Biochemist: What surface of the target does this antibody Fv cover?

Structural biologist: It covers a short helix and neighbouring loops on an archaeal tRNA-guanine(15) transglycosylase. Every structure here is computed, and every binding verdict comes from assessing those modelled interfaces, not from measurement.

Biochemist: Here are the sequences, numbered sequentially along each chain.

Target: MKIKSRNVLRKTDEKALINDIVEAFGDASAFINKKLEHVATDEWEFIFVEGESMLFKVEGKVFPTVKGALRLNPARRRVVVDPGAVKFLINGADVMGPGVVEADPSIKEGDLVIVVEKAHGKALAIGRALVAGNEMPGKKGKAVKSIHYVGDELWNLEQK

Starting design: VH: QVQLQQSGAEVKKPGESLKISCKGSGYSFTDAYIGWVRQMPGKGLEWMGIIYPGDSYIRYSPSFQGQVTISADKSISTAYMQWSSLKASDTAMYYCARDEAYDLDGDIFDIINGFDIWGQGTMVTVSS VL: DIQMTQSPSTLSASVGDRVTITCRASQSINNFVAWYQQKPGKAPKLLIYQASKLQSGVPSRFSGSESGTEFTLTISSLQPDDFATYYCQQYHGGLYTFGQGTKLEIK

Predicted complex (target, then binder):
């Protein structure tokens, strides 16, 4: 994955971004008075915060990357999995319902979600909910489609 | 020293049960995965399944699902593989192997993967 | 299921030769490939993980590379200790598949 453009956000774009983050997660303090850059690659568009790939654009929406979720530690849109499932997720597996310990009940089918491990609460993956959050624990089959995870090409993107 | 010590060779008849063991030492047994690998005489390696002893999360190879039971007793740092009814075709060398998968230091993931430590193997012979 | 097709099944070479062993995955698997060496009567030994990363204690004459779904183990200058059977392994999605193996024999 190669960077094709990198530009500091205009003030109007920065304001719009902060409003979107507050609406989605209730807190945008990590982005206030920071160097915000739009970065485009051959595959993804990002918002870098102080040179780190904190947000990316997924299906027309801006959402935290795994690195962003680790730093922001959002309380919303979380899907918590068993520690034993970690290996499979960092190797690119989708989240299976039997591996889900709990999930944010506000999650709707099609929502972007943050997959975290139970033992330490660390973000492992960003995915798309295949069912509502309250239906995930113990669901037969897949609960979350993996989009981006620890160890993938996005995670390994070199940063400044 | 990090090592996996397997139970000794077994000679069995078809229809008998068997449980073989894999004892880990020199590392945190509950913080790594134990995989099981079959090698039939003169053949290649076949992955059978994997367990995380910390929470007993288990995944089986589709080829071995329902044919064996993988388990662990974390109080004695030991993983097991068990047959309820052996067949002559179960004659093989059986290895356990450790996969650390990753290391986590604060927010820093160090992705490792791979079976880095192997047991010595348990030869199982099933014949009438 | 992800298949790993390993070739050749047998390779004859002399000490000092450069040898290559290839595995092809049936689908995209990122860089989630490991390589193992096994000598007769012994457990396998991990050589390479993440397609190209050298395991600690493995000689630098061993290297791994990837191109699309094709993965290659290279021994730059074959030593007497290197005559063994070699296996690739994929671990994409946390499920493992080994290649069929390559027996490297002295010519």
């Amino acid at each position: 994955m190669k960077i094709k453009s990198r530009n500091v956000l205009r003030k109007t774009d920065e304001k719009a971004l902060i409003n979107d983050i507050v609406e989605a997660f209730g807190d945008a303090s990590a982005f206030i008075n920071k160097k915000l850059e739009h970065v485009a690659t051959d595959e993804w568009e990002f918002i870098f915060v102080e040179g780190e790939s904190m947000l990316f654009k997924v299906e027309g929406k801006v959402f935290p990357t795994v690195k962003g979720a680790l730093r922001l530690n959002p309380a919303r849109r979380r899907v918590v999995v068993d520690p034993g499932a970690v290996k499979f997720l960092i190797n690119g597996a989708d989240v299976m319902g039997p591996g889900v310990v709990e999930a944010d009940p506000s999650i709707k089918e099609g929502d972007l979600v943050i997959v975290v491990e139970k033992a330490h609460g660390k973000a492992l993956a960003i995915g798309r909910a295949l069912v509502a959050g309250n239906e995930m624990p113990g669901k037969k089959g897949k609960a979350v489609k993996s989009i981006h995870y620890v160890g993938d090409e996005l995670w390994n993107l070199e940063q400044k | 020293q990090v090592q996996l010590q397997q139970s000794g060779a077994e000679v069995k008849k078809p229809g008998e049960s068997l449980k073989i063991s894999c004892k880990g030492s020199g590392y945190s047994f509950t913080d790594a995965y134990i995989g099981w690998v079959r090698q039939m005489p003169g053949k290649g390696l076949e992955w059978m399944g994997i367990i995380y002893p910390g929470d007993s999360y288990i995944r089986y190879s589709p080829s071995f699902q329902g044919q064996v039971t993988i388990s662990a007793d974390k109080s004695i740092s030991t993983a097991y593989m068990q047959w309820s009814s052996l067949k002559a075709s179960d004659t093989a060398m059986y290895y356990c192997a450790r996969d650390e998968a990753y290391d986590l230091d604060g927010d820093i993931f160090d992705i490792i993967n791979g079976f880095d430590i192997w047991g010595q193997g348990t030869m199982v012979t099933v014949s009438s | 299921d992800i298949q790993m097709t390993q070739s050749p099944s047998t390779l004859s070479a002399s000490v000092g030769d450069r040898v290559t062993i290839t595995c092809r995955a049936s689908q995209s698997i990122n860089n989630f490939v490991a390589w193992y060496q096994q000598k007769p009567g012994k457990a396998p030994k991990l050589l390479i993980y993440q397609a190209s990363k050298l395991q600690s204690g493995v000689p630098s004459r061993f290297s791994g590379s990837e191109s699309g779904t094709e993965f290659t183990l290279t021994i730059s200058s074959l030593q007497p200790d290197d005559f063994a059977t070699y296996y690739c392994q994929q671990y994409h999605g946390g499920l493992y598949t080994f290649g069929q193996g390559t027996k490297l024999e002295i010519k």

Light-chain Gly94, in CDR-L3, grazes the target's Phe88. What does G94L do to binding strength?

Structural biologist: Predicted strength falls sharply against the starting design, and no reliable pose emerges. Leucine may not fit there, or the loop may need glycine's backbone freedom.

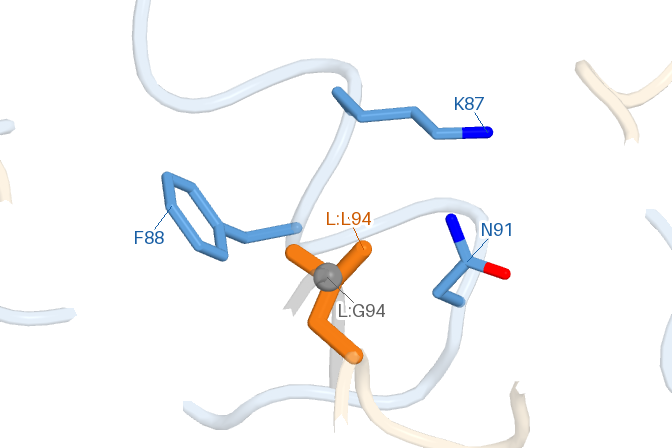
Light-chain G94L near target Lys87, Phe88 and Asn91, with the old side chain gray, the new one orange and target residues blue. In every panel, a dashed line is a polar contact in that particular model; only those that persist from model to model count as bonds in the text.

Biochemist: Heavy-chain Tyr57, in CDR-H2, lies against the target's Gly84, Ala85, Phe88 and Gly99. How would Y57H change engagement?

Structural biologist: It greatly weakens predicted engagement, leaving the pose uncertain. Histidine's smaller, more polar ring probably covers this nonpolar patch poorly.

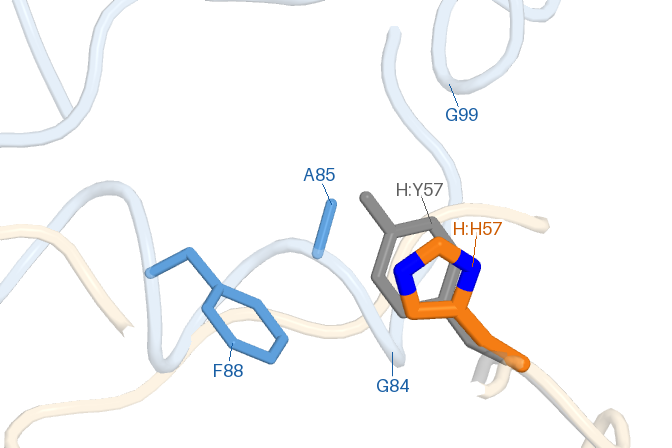
Heavy-chain Y57H, overlaid on the earlier pose, near target Gly84, Ala85, Phe88 and Gly99.

Biochemist: Can I order heavy-chain I50W+Y57F with light-chain N30D without losing binding? Heavy-chain Ile50 and Tyr57 both meet target Phe88, while light-chain Asn30 skims target Tyr149, Gly151 and Asp152.

Structural biologist: No, binding is predicted to drop steeply, with no dependable pose. Tryptophan could crowd target Phe88, and the new aspartate could repel target Asp152, but the swaps cannot be judged separately.

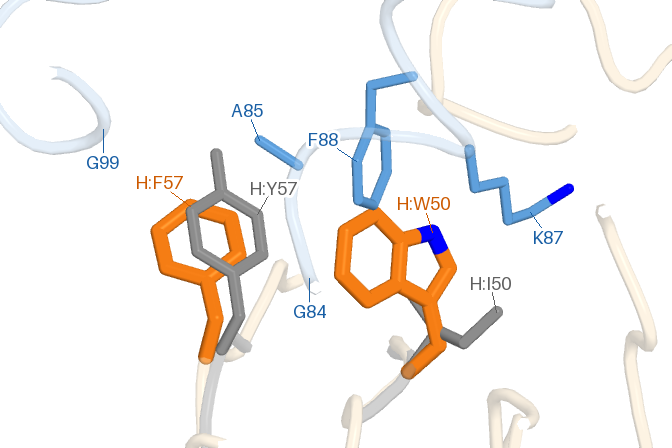
Heavy-chain I50W+Y57F, overlaid on the earlier pose, near target Gly84, Ala85, Lys87, Phe88 and Gly99.

Biochemist: Heavy-chain Asp99, in CDR-H3, forms a salt bridge with target Lys87. Would D99M be worth keeping?

Structural biologist: No, predicted binding declines severely, and the mutant has no convincing placement. Methionine cannot pair with the lysine, which likely leaves a positive charge uncompensated in the interface.

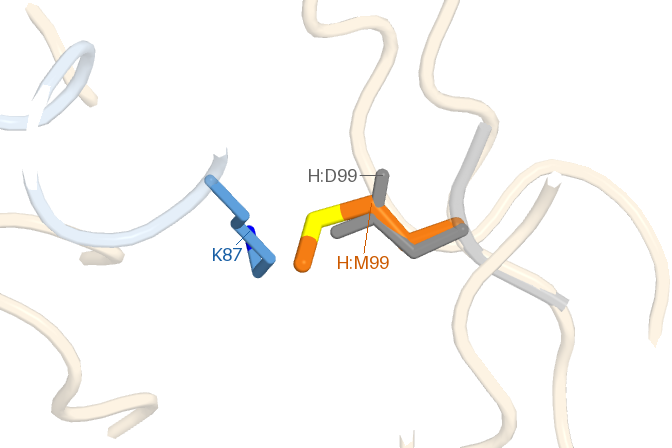
Heavy-chain D99M, overlaid on the earlier pose, near target Lys87.

Biochemist: Heavy-chain Ile112, also in CDR-H3, makes no consistent target contact. Where does I112V rank?

Structural biologist: Above the starting design in predicted binding, so it becomes the working design. The valine's backbone hydrogen-bonds to target Lys87. Heavy-chain Tyr102 now meets that lysine too, and heavy-chain Leu104 reaches target Glu117 and Lys122, although heavy-chain Ile111 leaves target Ile90. The smaller side chain seems to act indirectly, letting the loop settle differently.

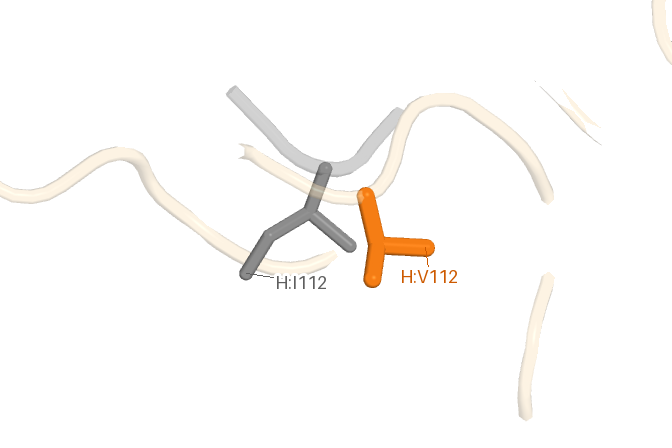
Heavy-chain I112V, with the old binder overlaid on the new pose and no target residue close enough to draw.

Biochemist: What is the impact of heavy-chain Y57W with light-chain Y91Q+G93T? Heavy-chain Tyr57 covers its nonpolar patch, light-chain Tyr91 rests against target Asn91, and light-chain Gly93 bonds to that asparagine backbone to backbone.

Structural biologist: Predicted strength decreases greatly. Threonine keeps the backbone bond, but tryptophan misses target Gly99 and glutamine only brushes target Asn91. Light-chain Asn30 trades its bond to target Gly151 for one to Asn91, and light-chain Phe32 leaves target Tyr149. Looser packing may be responsible, though no single swap can be blamed.

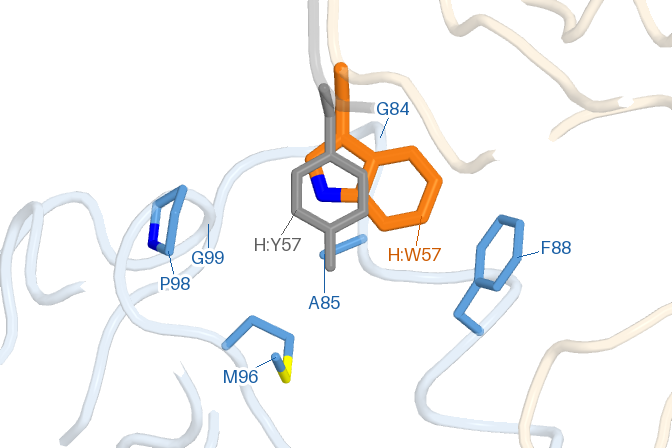
Heavy-chain Y57W near target Gly84, Ala85, Phe88, Met96, Pro98 and Gly99.

Biochemist: How would heavy-chain N113D with light-chain F32K+H92F change engagement? Heavy-chain Asn113 now only grazes target Lys87 and Asn91. Light-chain Phe32, in CDR-L1, sits against target Asn91 and Tyr149, which light-chain His92 just brushes.

Structural biologist: It strengthens predicted engagement, and all three swaps enter the working design. The aspartate forms a salt bridge with target Lys87, the lysine hydrogen-bonds to target Asn91, and the new phenylalanine covers target Gly92 and Tyr149. CDR-H3 gives up some packing at target Ile90 and Gly151. Better-matched polar partners and a relocated aromatic ring plausibly help, but the credit belongs to the set.

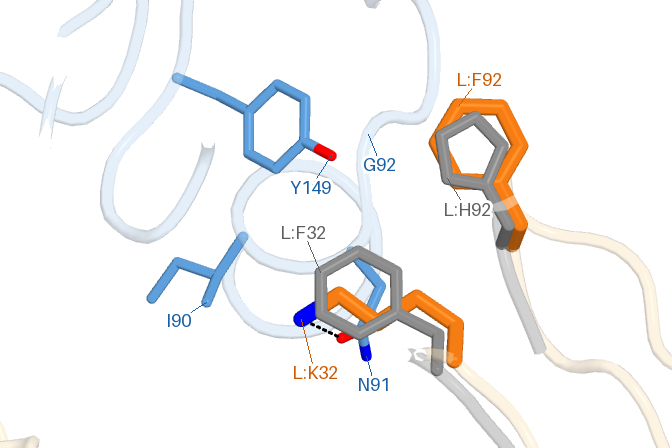
Light-chain F32K+H92F near target Ile90, Asn91, Gly92 and Tyr149.

Biochemist: Heavy-chain Tyr52, in CDR-H2, leans on target Pro83 and Gly84. Is Y52F safe to order?

Structural biologist: Yes, predicted binding holds about steady, though the working design keeps tyrosine. Phenylalanine touches the same residues, suggesting that the hydroxyl adds little.

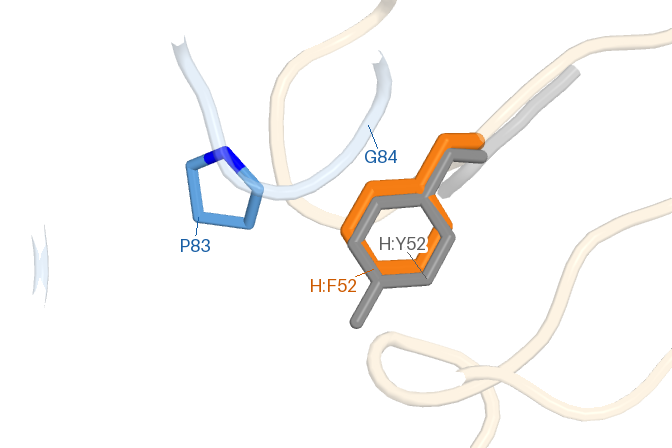
Heavy-chain Y52F near target Pro83 and Gly84.

Biochemist: Heavy-chain Tyr33, in CDR-H1, contacts target Gly84, Lys87 and Phe88 and hydrogen-bonds to the helix backbone. Would Y33F be worth adopting?

Structural biologist: No, predicted binding declines. The ring keeps its packing, but the hydrogen bonding disappears, so this hydroxyl appears to matter.

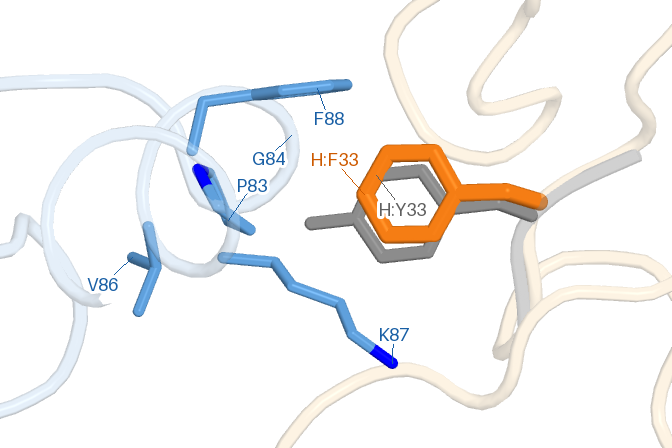
Heavy-chain Y33F near target Pro83, Gly84, Val86, Lys87 and Phe88.

Biochemist: Back to heavy-chain Tyr57, over target Gly84, Ala85, Phe88 and Gly99. How does Y57K rank?

Structural biologist: Far below the working design in predicted binding, without a trustworthy pose. A flexible, charged chain is probably a poor substitute for a flat ring. The patch seems to suit tyrosine specifically, although the phenylalanine and tryptophan versions came with other swaps.

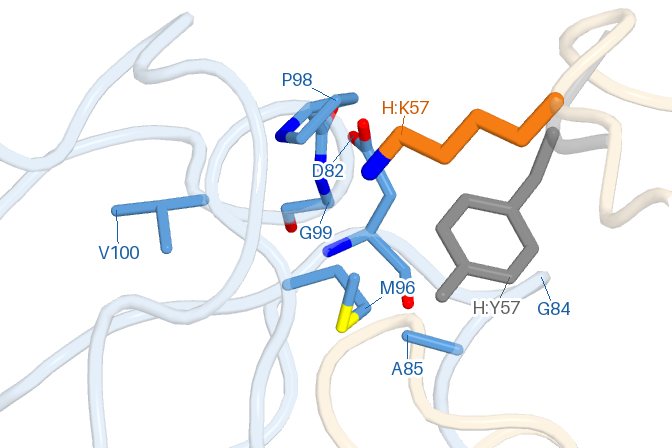
Heavy-chain Y57K, overlaid on the earlier pose, near target Asp82, Gly84, Ala85, Met96, Pro98 and Gly99.

Biochemist: What does heavy-chain Y52G, removing the ring beside target Pro83 and Gly84, do to binding strength?

Structural biologist: Predicted strength drops sharply. Glycine makes no lasting contact, and heavy-chain Asp55 loses its bond to the backbone of target Gly84. Heavy-chain Pro53 moves against that glycine and heavy-chain Phe109 gains target Val150, apparently without compensating. Since phenylalanine is tolerated, the ring looks like the important part.

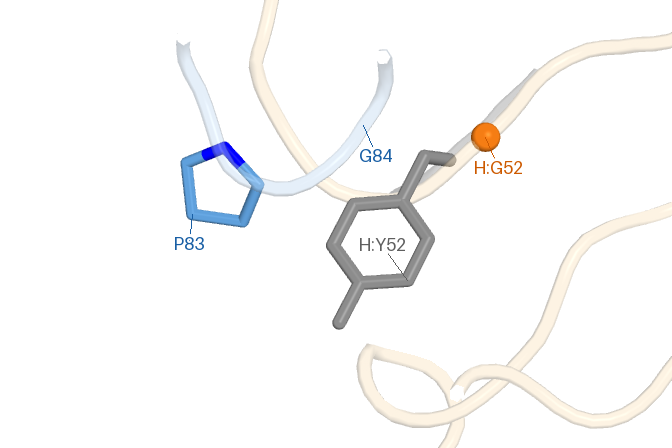
Heavy-chain Y52G near target Pro83 and Gly84.

Biochemist: How would heavy-chain I50F with light-chain K32N+G94W alter engagement? Heavy-chain Ile50 touches target Phe88, light-chain Lys32 bonds to and lies along target Asn91, and light-chain Gly94 skims target Phe88 and Ala93.

Structural biologist: Predicted engagement is much weaker. Both new rings meet target Phe88. The asparagine bonds to the backbone of target Asn91 but loses the packing, and light-chain Phe92 leaves target Tyr149. Crowding around Phe88 would fit the earlier enlargements at these positions, but remains an inference.

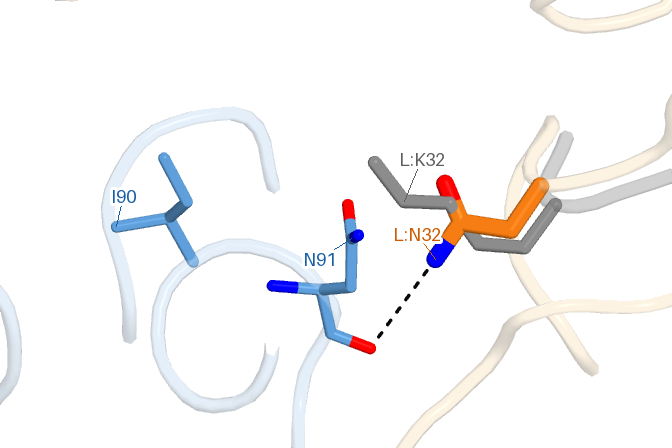
Light-chain K32N near target Ile90 and Asn91.

Biochemist: Can I order heavy-chain R59Y+L104K+F109W without worry? The arginine rests on target Phe88 and the phenylalanine on target Trp155. The leucine touches target Val86 and Glu117, its backbone bonding to target Lys122.

Structural biologist: No, expect a large loss of binding. Neither the tyrosine nor the lysine holds a contact, although tryptophan reaches target Lys67 and Leu70 as well as Trp155. Heavy-chain Tyr57 and Tyr102 also shed contacts. Putting a charge beside target Val86 may hurt, but that swap is not isolated.

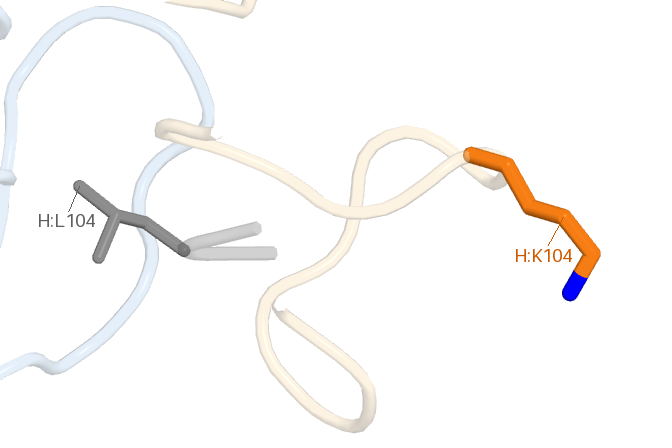
Heavy-chain L104K, with the old binder overlaid on the new pose and no target residue close enough to draw.

Biochemist: Heavy-chain Asp105, in CDR-H3, hydrogen-bonds to target His120. Is D105E worth keeping?

Structural biologist: Not especially; predicted binding barely changes, so aspartate stays. Glutamate makes the same bond, suggesting there is room for either length of acid.

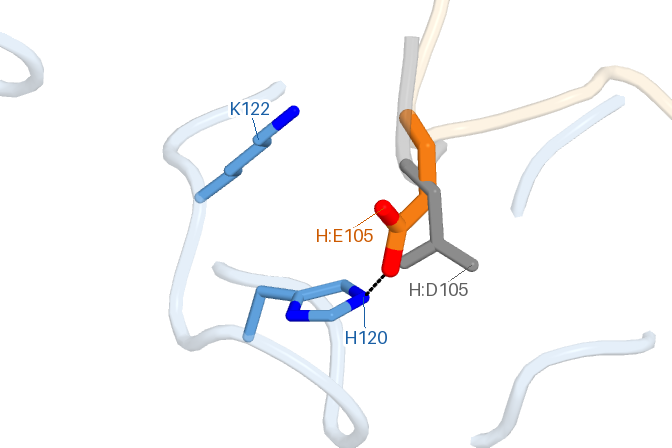
Heavy-chain D105E near target His120 and Lys122.

Biochemist: Heavy-chain Tyr102, in the same loop, lies against target Lys87 and Ile90. Where does Y102P rank?

Structural biologist: Above the working design in predicted binding, and it is carried forward. Proline nestles against target Val86 and Lys87. Heavy-chain Leu104 shifts from target Glu117 to Pro83 and Ala119, and its backbone bond moves from target Lys122 to His120. Proline restricts the backbone, so it may hold CDR-H3 in a better-fitting shape.

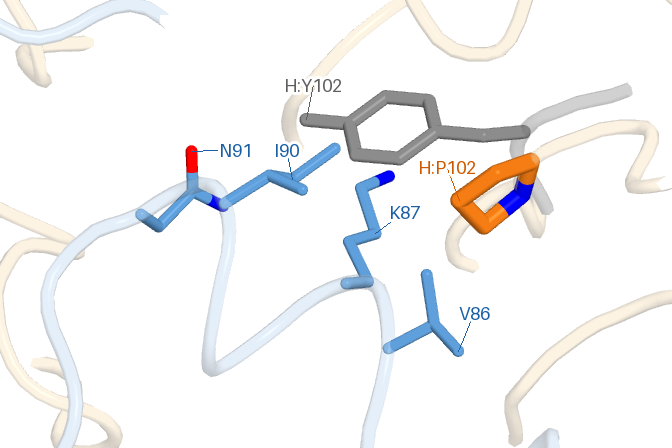
Heavy-chain Y102P near target Val86, Lys87, Ile90 and Asn91.

Biochemist: What is the impact of heavy-chain R59K+F109L with light-chain Y91R? Heavy-chain Arg59 touches target Phe88 and bonds to the backbone of target Asp94. Heavy-chain Phe109 now covers target Val150 and Gly151, and light-chain Tyr91 meets target Asn91.

Structural biologist: Predicted strength is essentially unaffected, so the working design stands. Lysine keeps the packing but loses the bond, while leucine adds target Ile90 and Trp155. The new arginine brings a like charge near target Lys87. Heavy-chain Asp113 gains a bond to target Asn91, and heavy-chain Val112 loses its bond to target Lys87. Gains and losses may cancel.

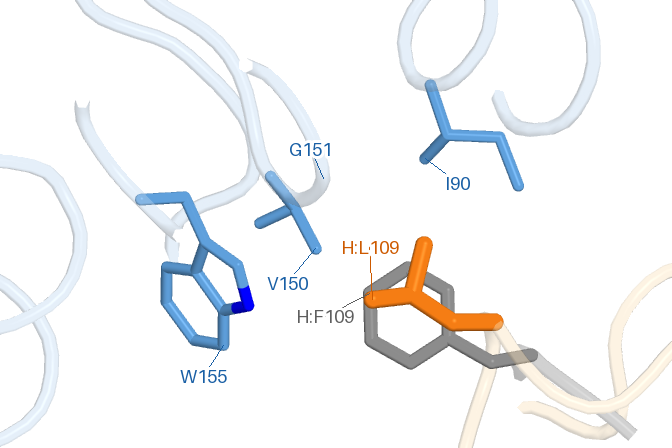
Heavy-chain F109L near target Ile90, Val150, Gly151 and Trp155.

Biochemist: How would heavy-chain I50F with light-chain Y91L+F92L change engagement? In that order, the old residues touch target Phe88, target Asn91, and target Gly92 and Tyr149.

Structural biologist: It weakens predicted engagement greatly. The new phenylalanine meets target Phe88, but heavy-chain Arg59 no longer does. Light-chain Leu91 has no stable contact, and light-chain Leu92 touches target Asn91 instead of Gly92 and Tyr149. Crowding and lost aromatic packing could both contribute.

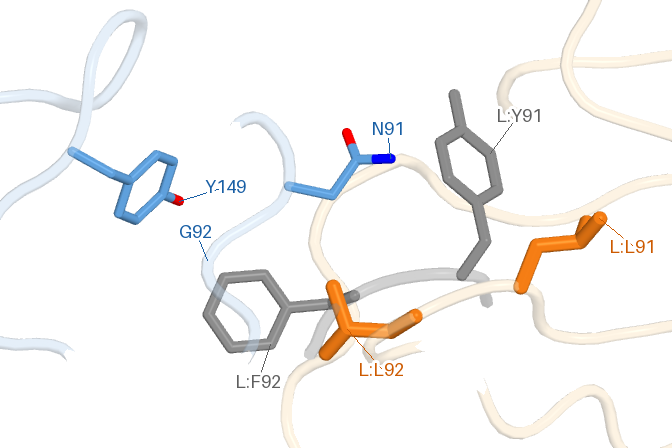
Light-chain Y91L+F92L near target Asn91, Gly92 and Tyr149.

Biochemist: Which design comes out best overall?

Structural biologist: The one carrying heavy-chain Y102P+I112V+N113D and light-chain F32K+H92F. It is predicted to bind far better than the start, with a confidently modelled interface.

Final design: VH: QVQLQQSGAEVKKPGESLKISCKGSGYSFTDAYIGWVRQMPGKGLEWMGIIYPGDSYIRYSPSFQGQVTISADKSISTAYMQWSSLKASDTAMYYCARDEAPDLDGDIFDIVDGFDIWGQGTMVTVSS VL: DIQMTQSPSTLSASVGDRVTITCRASQSINNKVAWYQQKPGKAPKLLIYQASKLQSGVPSRFSGSESGTEFTLTISSLQPDDFATYYCQQYFGGLYTFGQGTKLEIK

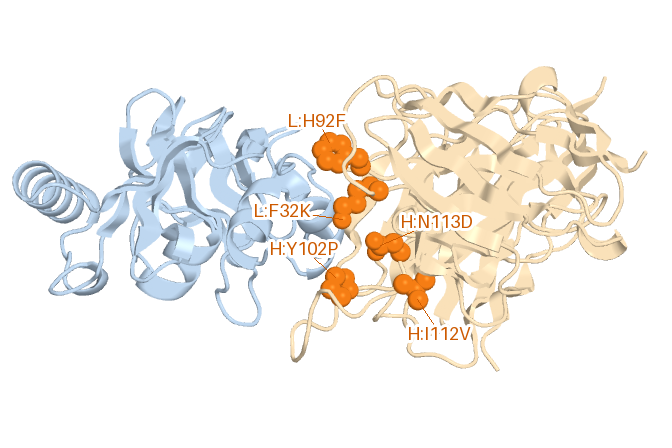
The whole final complex, with the target pale blue, the binder pale orange and side chains that differ from the start as orange spheres.

Biochemist: So what does this target want from a binder?

Structural biologist: The predictions favor acidic partners for target Lys87, at heavy-chain Asp99 and, as part of a combined swap, Asp113. Heavy-chain Pro102 and Val112 appear to shape the loop around that lysine, with Leu104 against nearby nonpolar residues and either acid at 105 facing target His120.

Along target Pro83 to Phe88, they favor heavy-chain aromatics: tyrosine at 33 for its hydroxyl, tyrosine or phenylalanine at 52, and tyrosine at 57. Around target Asn91 and Tyr149, they favor light-chain Lys32 and Phe92, supported only in combination.

Avoid neutralizing heavy-chain Asp99, removing the ring at heavy-chain 52, replacing heavy-chain Tyr57 or enlarging light-chain Gly94. Aromatics at heavy-chain 50 also look risky, though they appear only alongside other swaps.